# Minibinder swaps against an actinomycete biotin attachment protein

The target was a biotin attachment protein from Actinomycetes, possibly a single domain of it.

Target sequence: MTDVLFPQMSDRPDATGVIVTWFVQSGETVAEDALIAEVALDKVDAEVLAPASGVITLVAAEDQEVPLGSVIATIA

Starting binder: SEKRKYLRKLKKQLKRLIKIRYRYKKRYKKLMRKIRKKGDLSLFFFRKNNYNRVSGRINAKISKLERLIKKAQ

Modelled complex:
């Protein structure tokens, strides 16, 4: 099981970002390096790629504010 | 006005999705050239099917935004 973490986009210890778009659904099999989400923090956006192949389960919702480094999905 | 703000938001989202689609296609093509050289057909089709599924969703989101922009103008 591999955790998908919100990327480190700021050095501020209390920074939060948001899930802008999920491109995949819970229960779906994803391939390593597949595009799974767009995220944003402040004025910066980033693409999130799957760190492993497997069945993804989404933890954070679109438009949810989440801390940096928090688990936003799991892949098993 | 609220209509202009809404329209700007949609156009910004559309522009971002078009960039994402382009970057994803480039990464996919580079990866698939490497996999093709290795001759692993099972892995090749696994990644191709995943790409088609995700790119299909990106295309659907782009089409929806295009319709919403046309409606709001």
């Amino acid at each position: 099981m591999t955790d998908v973490l919100f990327p480190q986009m700021s050095d501020r210890p209390d920074a939060t970002g948001v899930i802008v778009t999920w491109f995949v659904q819970s229960g779906e099999t994803v391939a390593e390096d597949a595009l799974i989400a767009e995220v944003a923090l402040d004025k910066v956006d980033a693409e999130v790629l799957a760190p492993a192949s497997g069945v993804i389960t989404l933890v954070a919702a679109e438009d949810q504010e989440v801390p940096l480094g928090s688990v936003i999905a799991t892949i098993a | 006005s609220e209509k202009r703000k809404y329209l700007r938001k949609l156009k910004k989202q559309l522009k971002r999705l078009i960039k994402i689609r382009y970057r994803y296609k480039k990464r996919y093509k580079k990866l698939m050239r490497k996999i093709r050289k290795k001759g692993d057909l099972s892995l090749f089709f696994f990644r191709k099917n995943n790409y088609n599924r995700v790119s299909g969703r990106i295309n659907a989101k782009i089409s929806k935004l295009e319709r919403l922009i046309k409606k709001a103008q």

All structures and effects on binding here were computed rather than measured, with each verdict resting on how a structure prediction model judged the interface.

## I58K

Binder I58, in helix 2, rested against target F23. With lysine there, predicted binding was far weaker than for the starting design, which remained the incumbent. The mutant could not be placed reliably on the target. Probably a charged side chain was a poor substitute for a hydrocarbon one beside the aromatic ring.

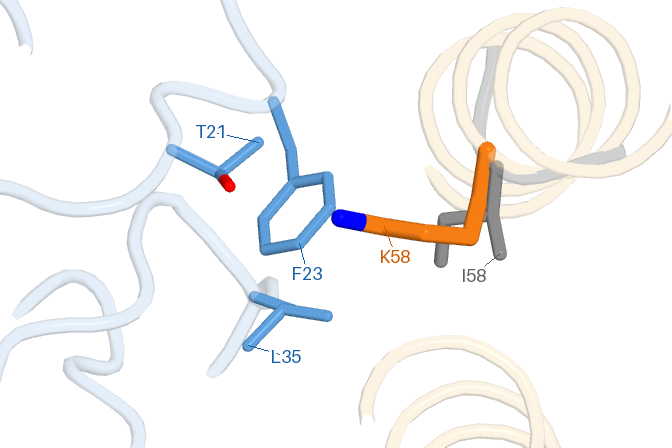
I58K laid onto the earlier design's pose near target T21, F23 and L35, with the old side chain gray, the new one orange and target residues blue. Dashes in these pictures mark polar contacts in a single prediction; the text follows the consensus of the predictions, so the two can differ.

## F46M + R47K + Y51H

In helix 2, F46 lay against target T29, A31 and S53, and R47 touched target E32 and hydrogen-bonded to its backbone. Y51 had no consistent partner. This mutant ranked far below the incumbent and was dropped. Its position on the target was uncertain. Losing the broad F46 ring may have mattered, but the effects of the swaps could not be separated.

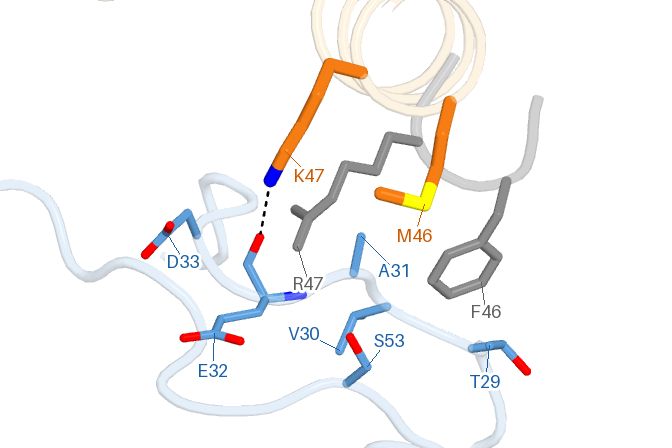
R47K and F46M with target T29, V30, A31, E32, D33 and S53.

## R23G + N50Q + R57E

Binder R23, in helix 1, formed a salt bridge with target E47. In helix 2, N50 touched target V30 and A31 and hydrogen-bonded to the A31 backbone. R57 bonded to the target's F23 backbone, lay along Q25 and paired with E28.

Predicted affinity fell sharply, and the incumbent stayed. No dependable binding mode emerged. Removing arginines from an acidic surface, putting a glutamate near target E28 and introducing a helix-destabilizing glycine could each have contributed.

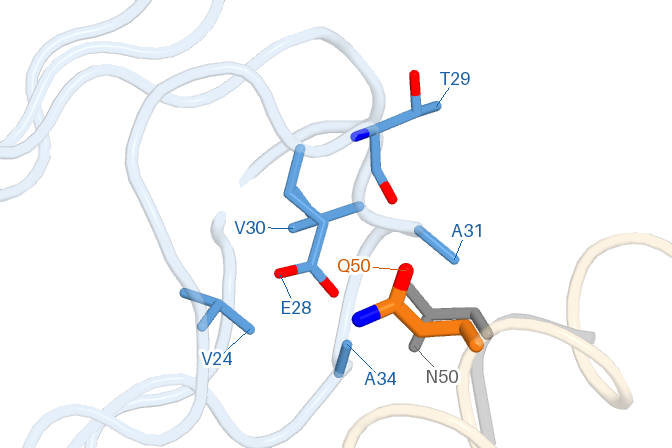
N50Q with target V24, E28, T29, V30, A31 and A34.

## R53I

Binder R53, in helix 2, lay against target E28, made a salt bridge with it and hydrogen-bonded to the T29 backbone. The isoleucine mutant was expected to be a weaker binder than the incumbent and was not kept. I53 only grazed E28. Having neither charge nor a side-chain hydrogen-bond donor, it seemed poorly suited to this polar spot.

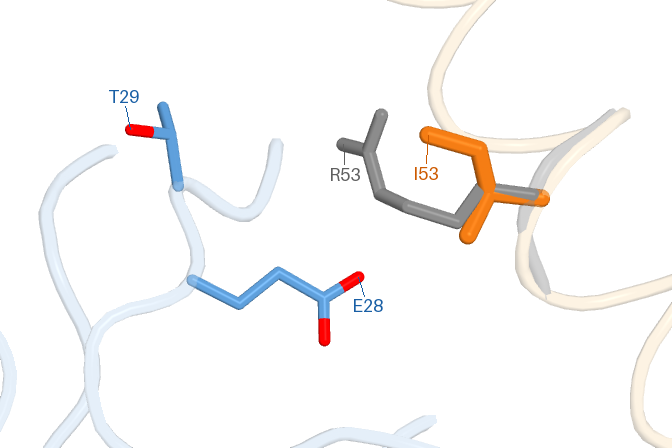
R53I beside target E28 and T29.

## R16E

In helix 1, R16 formed a salt bridge with target D45. The modelled interaction got much weaker with glutamate, so arginine stayed. E16 sat close to target E38 and D45, likely turning attraction into repulsion. Elsewhere, binder N50 gained a hydrogen bond to the target's T29 backbone, while binder R53 lost its close packing with E28.

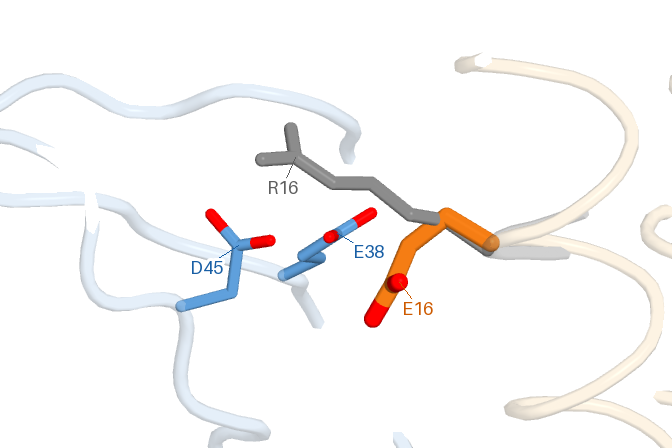
R16E beside target E38 and D45.

## F46I

The ring of binder F46 spanned target T29, A31 and S53. Swapping it for isoleucine ranked the mutant far lower than the incumbent, which was retained. I46 made only slight contact with A31.

Other contacts shifted too. Binder Y24 lost target A34, binder R27 traded its E47 salt bridge for a bond to the D33 backbone, and binder R47 picked up A31. Hydrophobicity alone was apparently insufficient: the smaller, branched side chain could not cover the same patch.

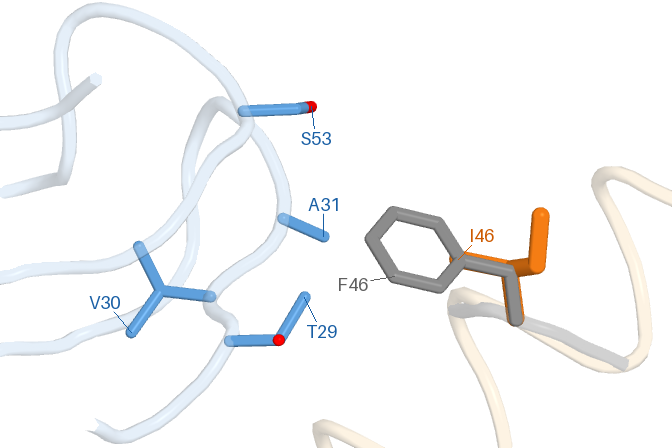
F46I with target T29, V30, A31 and S53.

## N50T

Binder N50 sat against target V30 and A31, with a hydrogen bond to the A31 backbone. With threonine, predicted affinity rose, and this mutant became the incumbent. T50 preserved those contacts, and the neighbouring binder F46 now also reached V30. Threonine offers a hydroxyl for hydrogen bonding and a methyl for nonpolar neighbours, which may have allowed a snugger fit.

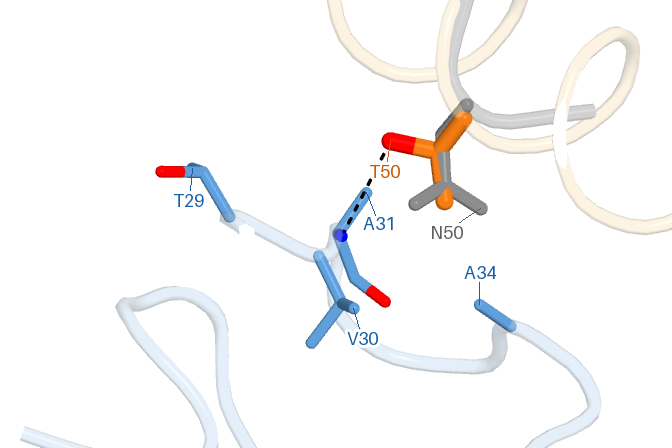
N50T with target T29, V30, A31 and A34.

## Y22A

Binder Y22, in helix 1, had no lasting contact with the target. Predicted binding was essentially unchanged by alanine, and the N50T design remained the incumbent. A22 did not engage the target either, consistent with a position outside the interface.

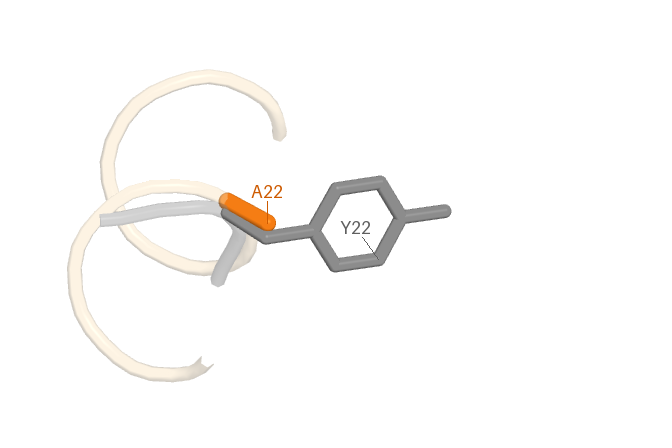
Y22A, with no target residue close enough to be drawn.

## R23Q + V54S + R57K

Binder R23 paired with target E47, and V54, in helix 2, touched target L35. Binder R57 engaged the F23 backbone, Q25 and E28. The mutant was expected to bind far more weakly than the incumbent and was set aside.

The model found no convincing placement for it. Glutamine removed a charge, serine reduced nonpolar surface, and lysine lacked arginine's broad hydrogen-bonding group. Any of these might have been responsible.

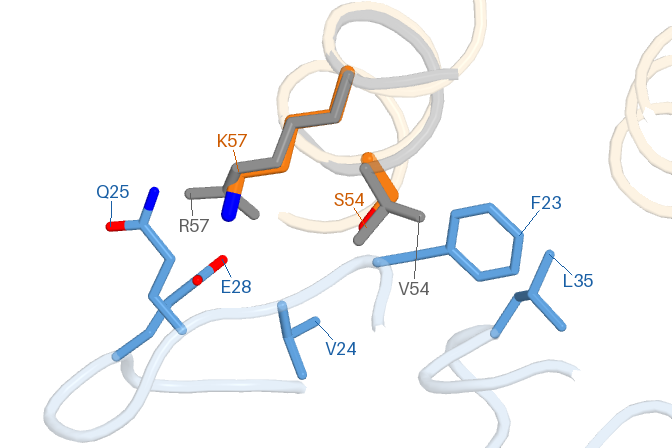
R57K and V54S laid onto the earlier design's pose, with target F23, V24, Q25, E28 and L35.

## K61H

Binder K61, late in helix 2, leaned on target T21 and F23. The histidine mutant ranked about level with the incumbent and did not replace it. H61 touched the same residues, although binder I20 lost contact with target F23 and binder R53 packed less closely with E28. This position seemed to need some bulk more than a full positive charge.

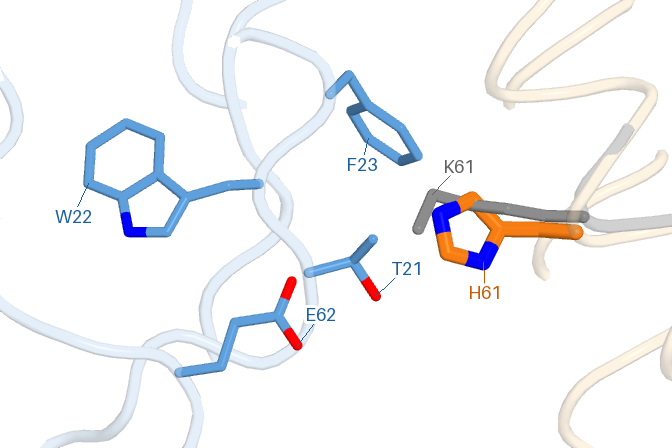
K61H with target T21, W22, F23 and E62.

## I58M

This swap put methionine in place of binder I58, which contacted target F23. The modelled interaction got weaker, and isoleucine was kept. M58 still touched F23 and also reached target L35, so the contacts alone did not explain the decline. Taken with I58K, the result suggested a preference for a compact nonpolar side chain over a long, flexible one.

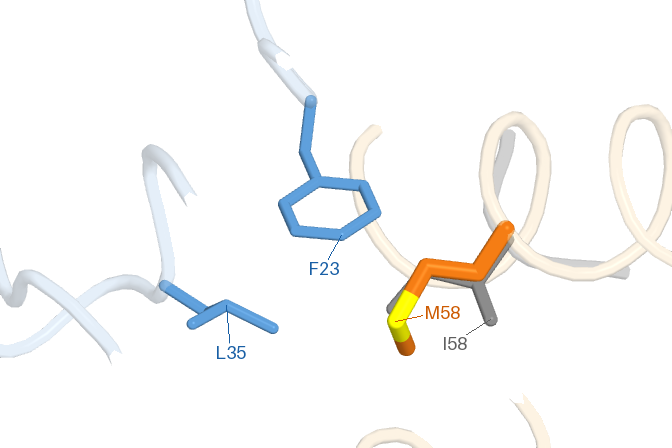
I58M beside target F23 and L35.

## R16I + R27A + R57I

In the incumbent, binder R16 touched target E38 and formed a salt bridge with it. R27, in helix 1, paired with target E47 and lay against L49, while R57 engaged the F23 backbone, Q25 and E28.

Predicted affinity dropped steeply, and the swaps were discarded. The mutant had no trustworthy docked position. Stripping positive charge from both helices probably cost much of the attraction to the acidic target, though no single arginine could be blamed.

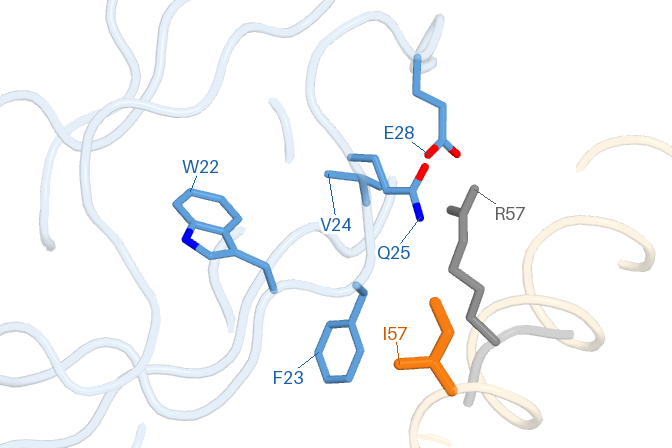
R57I with target W22, F23, V24, Q25 and E28.

## Q13R + R47Q + S63A

Neither Q13 in helix 1 nor S63 in helix 2 regularly touched the target. Binder R47 contacted target A31 and E32, bonded to the E32 backbone and, in the incumbent, formed a salt bridge with D33. Predicted binding was stronger for this mutant, and all its swaps joined N50T in the new incumbent.

R13 hydrogen-bonded to target T21 and paired with E38. Q47 kept the A31 contact and the E32 backbone bond but gave up the salt bridge, and A63 stayed clear of the target. The new R13 contacts were a plausible source of the gain, and alanine may have steadied its helix, but none of the swaps was tested alone.

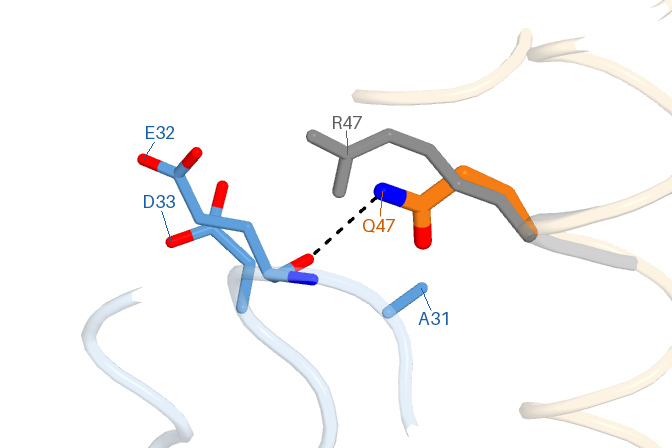
R47Q with target A31, E32 and D33.

## R53K

Binder R53 lay against target E28, paired with its charge and bonded to the T29 backbone. With lysine, the modelled interaction was about as strong as the incumbent's, and arginine stayed. K53 retained only the T29 backbone bond. Since isoleucine had lost that bond and ranked lower, a positively charged donor seemed to matter more here than direct pairing with E28.

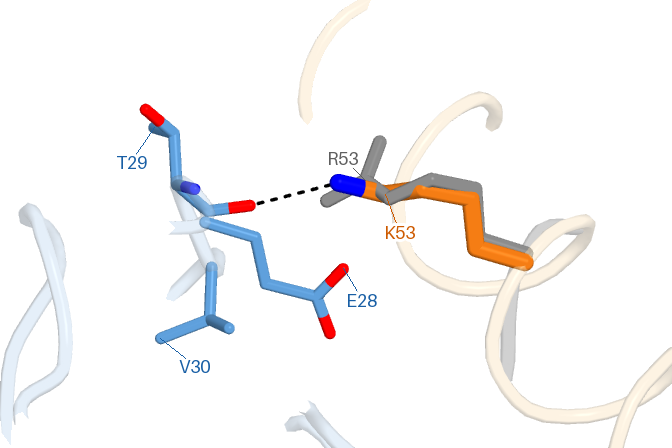
R53K with target E28, T29 and V30.

## Y24R

Binder Y24, in helix 1, covered target A34 and L35. The arginine mutant was expected to be a much weaker binder than the incumbent and went no further. R24 touched only L35, and binder V54 lost its own contact with that leucine. Despite the target's overall acidity, this nonpolar patch apparently suited an aromatic ring better than another positive charge.

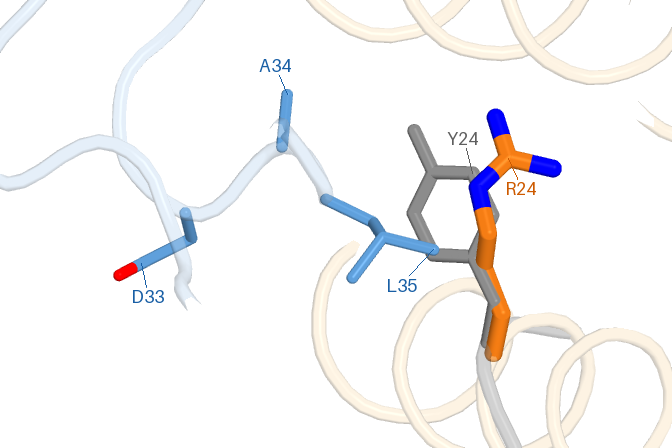
Y24R with target D33, A34 and L35.

## R13S + R27Y + I58N

Binder R13 engaged target T21 and E38, R27 engaged target E47 and L49, and I58 rested on target F23. Together, the swaps ranked far lower than the incumbent and were rejected.

The binder adopted a different pose. S13 had no stable partner, Y27 touched target L35 and bonded to its backbone, and N58 merely brushed target T21. Losing salt bridges along with a nonpolar contact may have undermined the original arrangement, but the individual effects were unresolved.

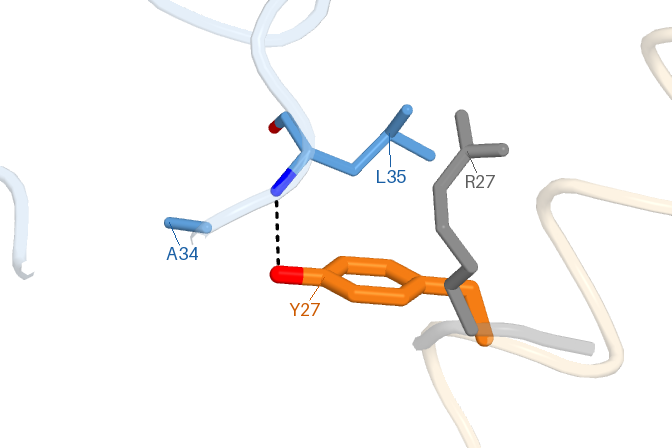
R27Y near target A34 and L35, with the old binder laid onto the new pose.

## I20Y + Y24M + L31K

All these positions lay in helix 1. I20 nestled against target F23, E38 and E47, Y24 covered target A34 and L35, and L31 skimmed target D33. Predicted binding became far weaker, leaving the incumbent in place. The mutant's location on the target could not be settled. Crowding by tyrosine at 20 and loss of the ring at 24 were possible causes, neither isolated here.

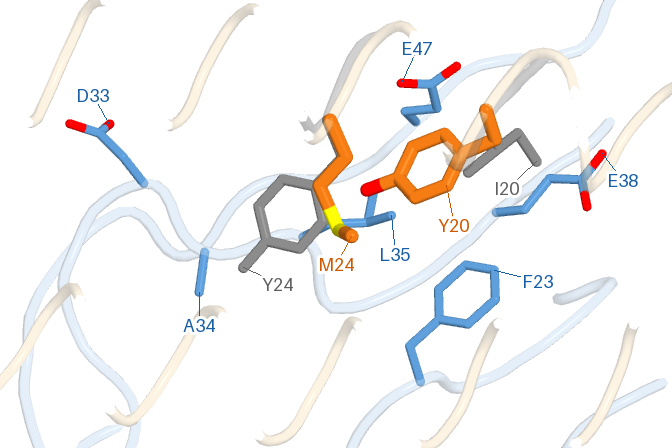
I20Y and Y24M laid onto the earlier design's pose, with target F23, D33, A34, L35, E38 and E47.

## The final design

The best design carried Q13R + R47Q + N50T + S63A. It ranked far higher than the starting binder, and its interface was predicted with confidence.

Final binder: SEKRKYLRKLKKRLKRLIKIRYRYKKRYKKLMRKIRKKGDLSLFFFQKNTYNRVSGRINAKIAKLERLIKKAQ

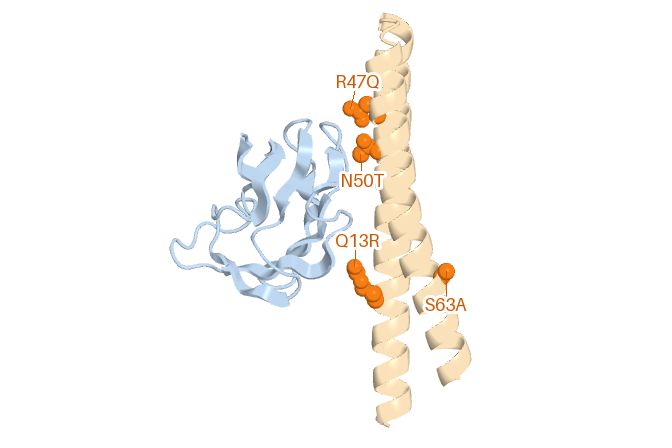
The whole final complex, with the target pale blue, the binder pale orange and side chains that differ from the start as orange spheres.

## What this target wants from a binder

The predictions favored a nonpolar centre bordered by positive charge. Binder L17, I20, I58 and K61 gathered around target F23, while Y24 and V54 covered target L35. Single swaps supported a compact hydrophobe at 58 and aromatic rings at 24 and 46, the latter spanning target T29, V30, A31 and S53. Beside it, position 50 did better with threonine than asparagine.

Around that centre, binder R13 and R16 met the acidic patch of target E38 and D45, R23 and R27 met E47, and R53 and R57 met E28. Position 53 accepted either arginine or lysine. The case for arginine at 13, 23, 27 and 57 rested only on contacts and combined swaps. Glutamine preserved the backbone bond at 47, histidine was tolerated at 61, and position 22 did not need its ring.

The predictions argued against acid at 16, isoleucine at 46 or 53, methionine at 58, positive charge at the nonpolar positions 24 and 58, and removing several interface arginines at once.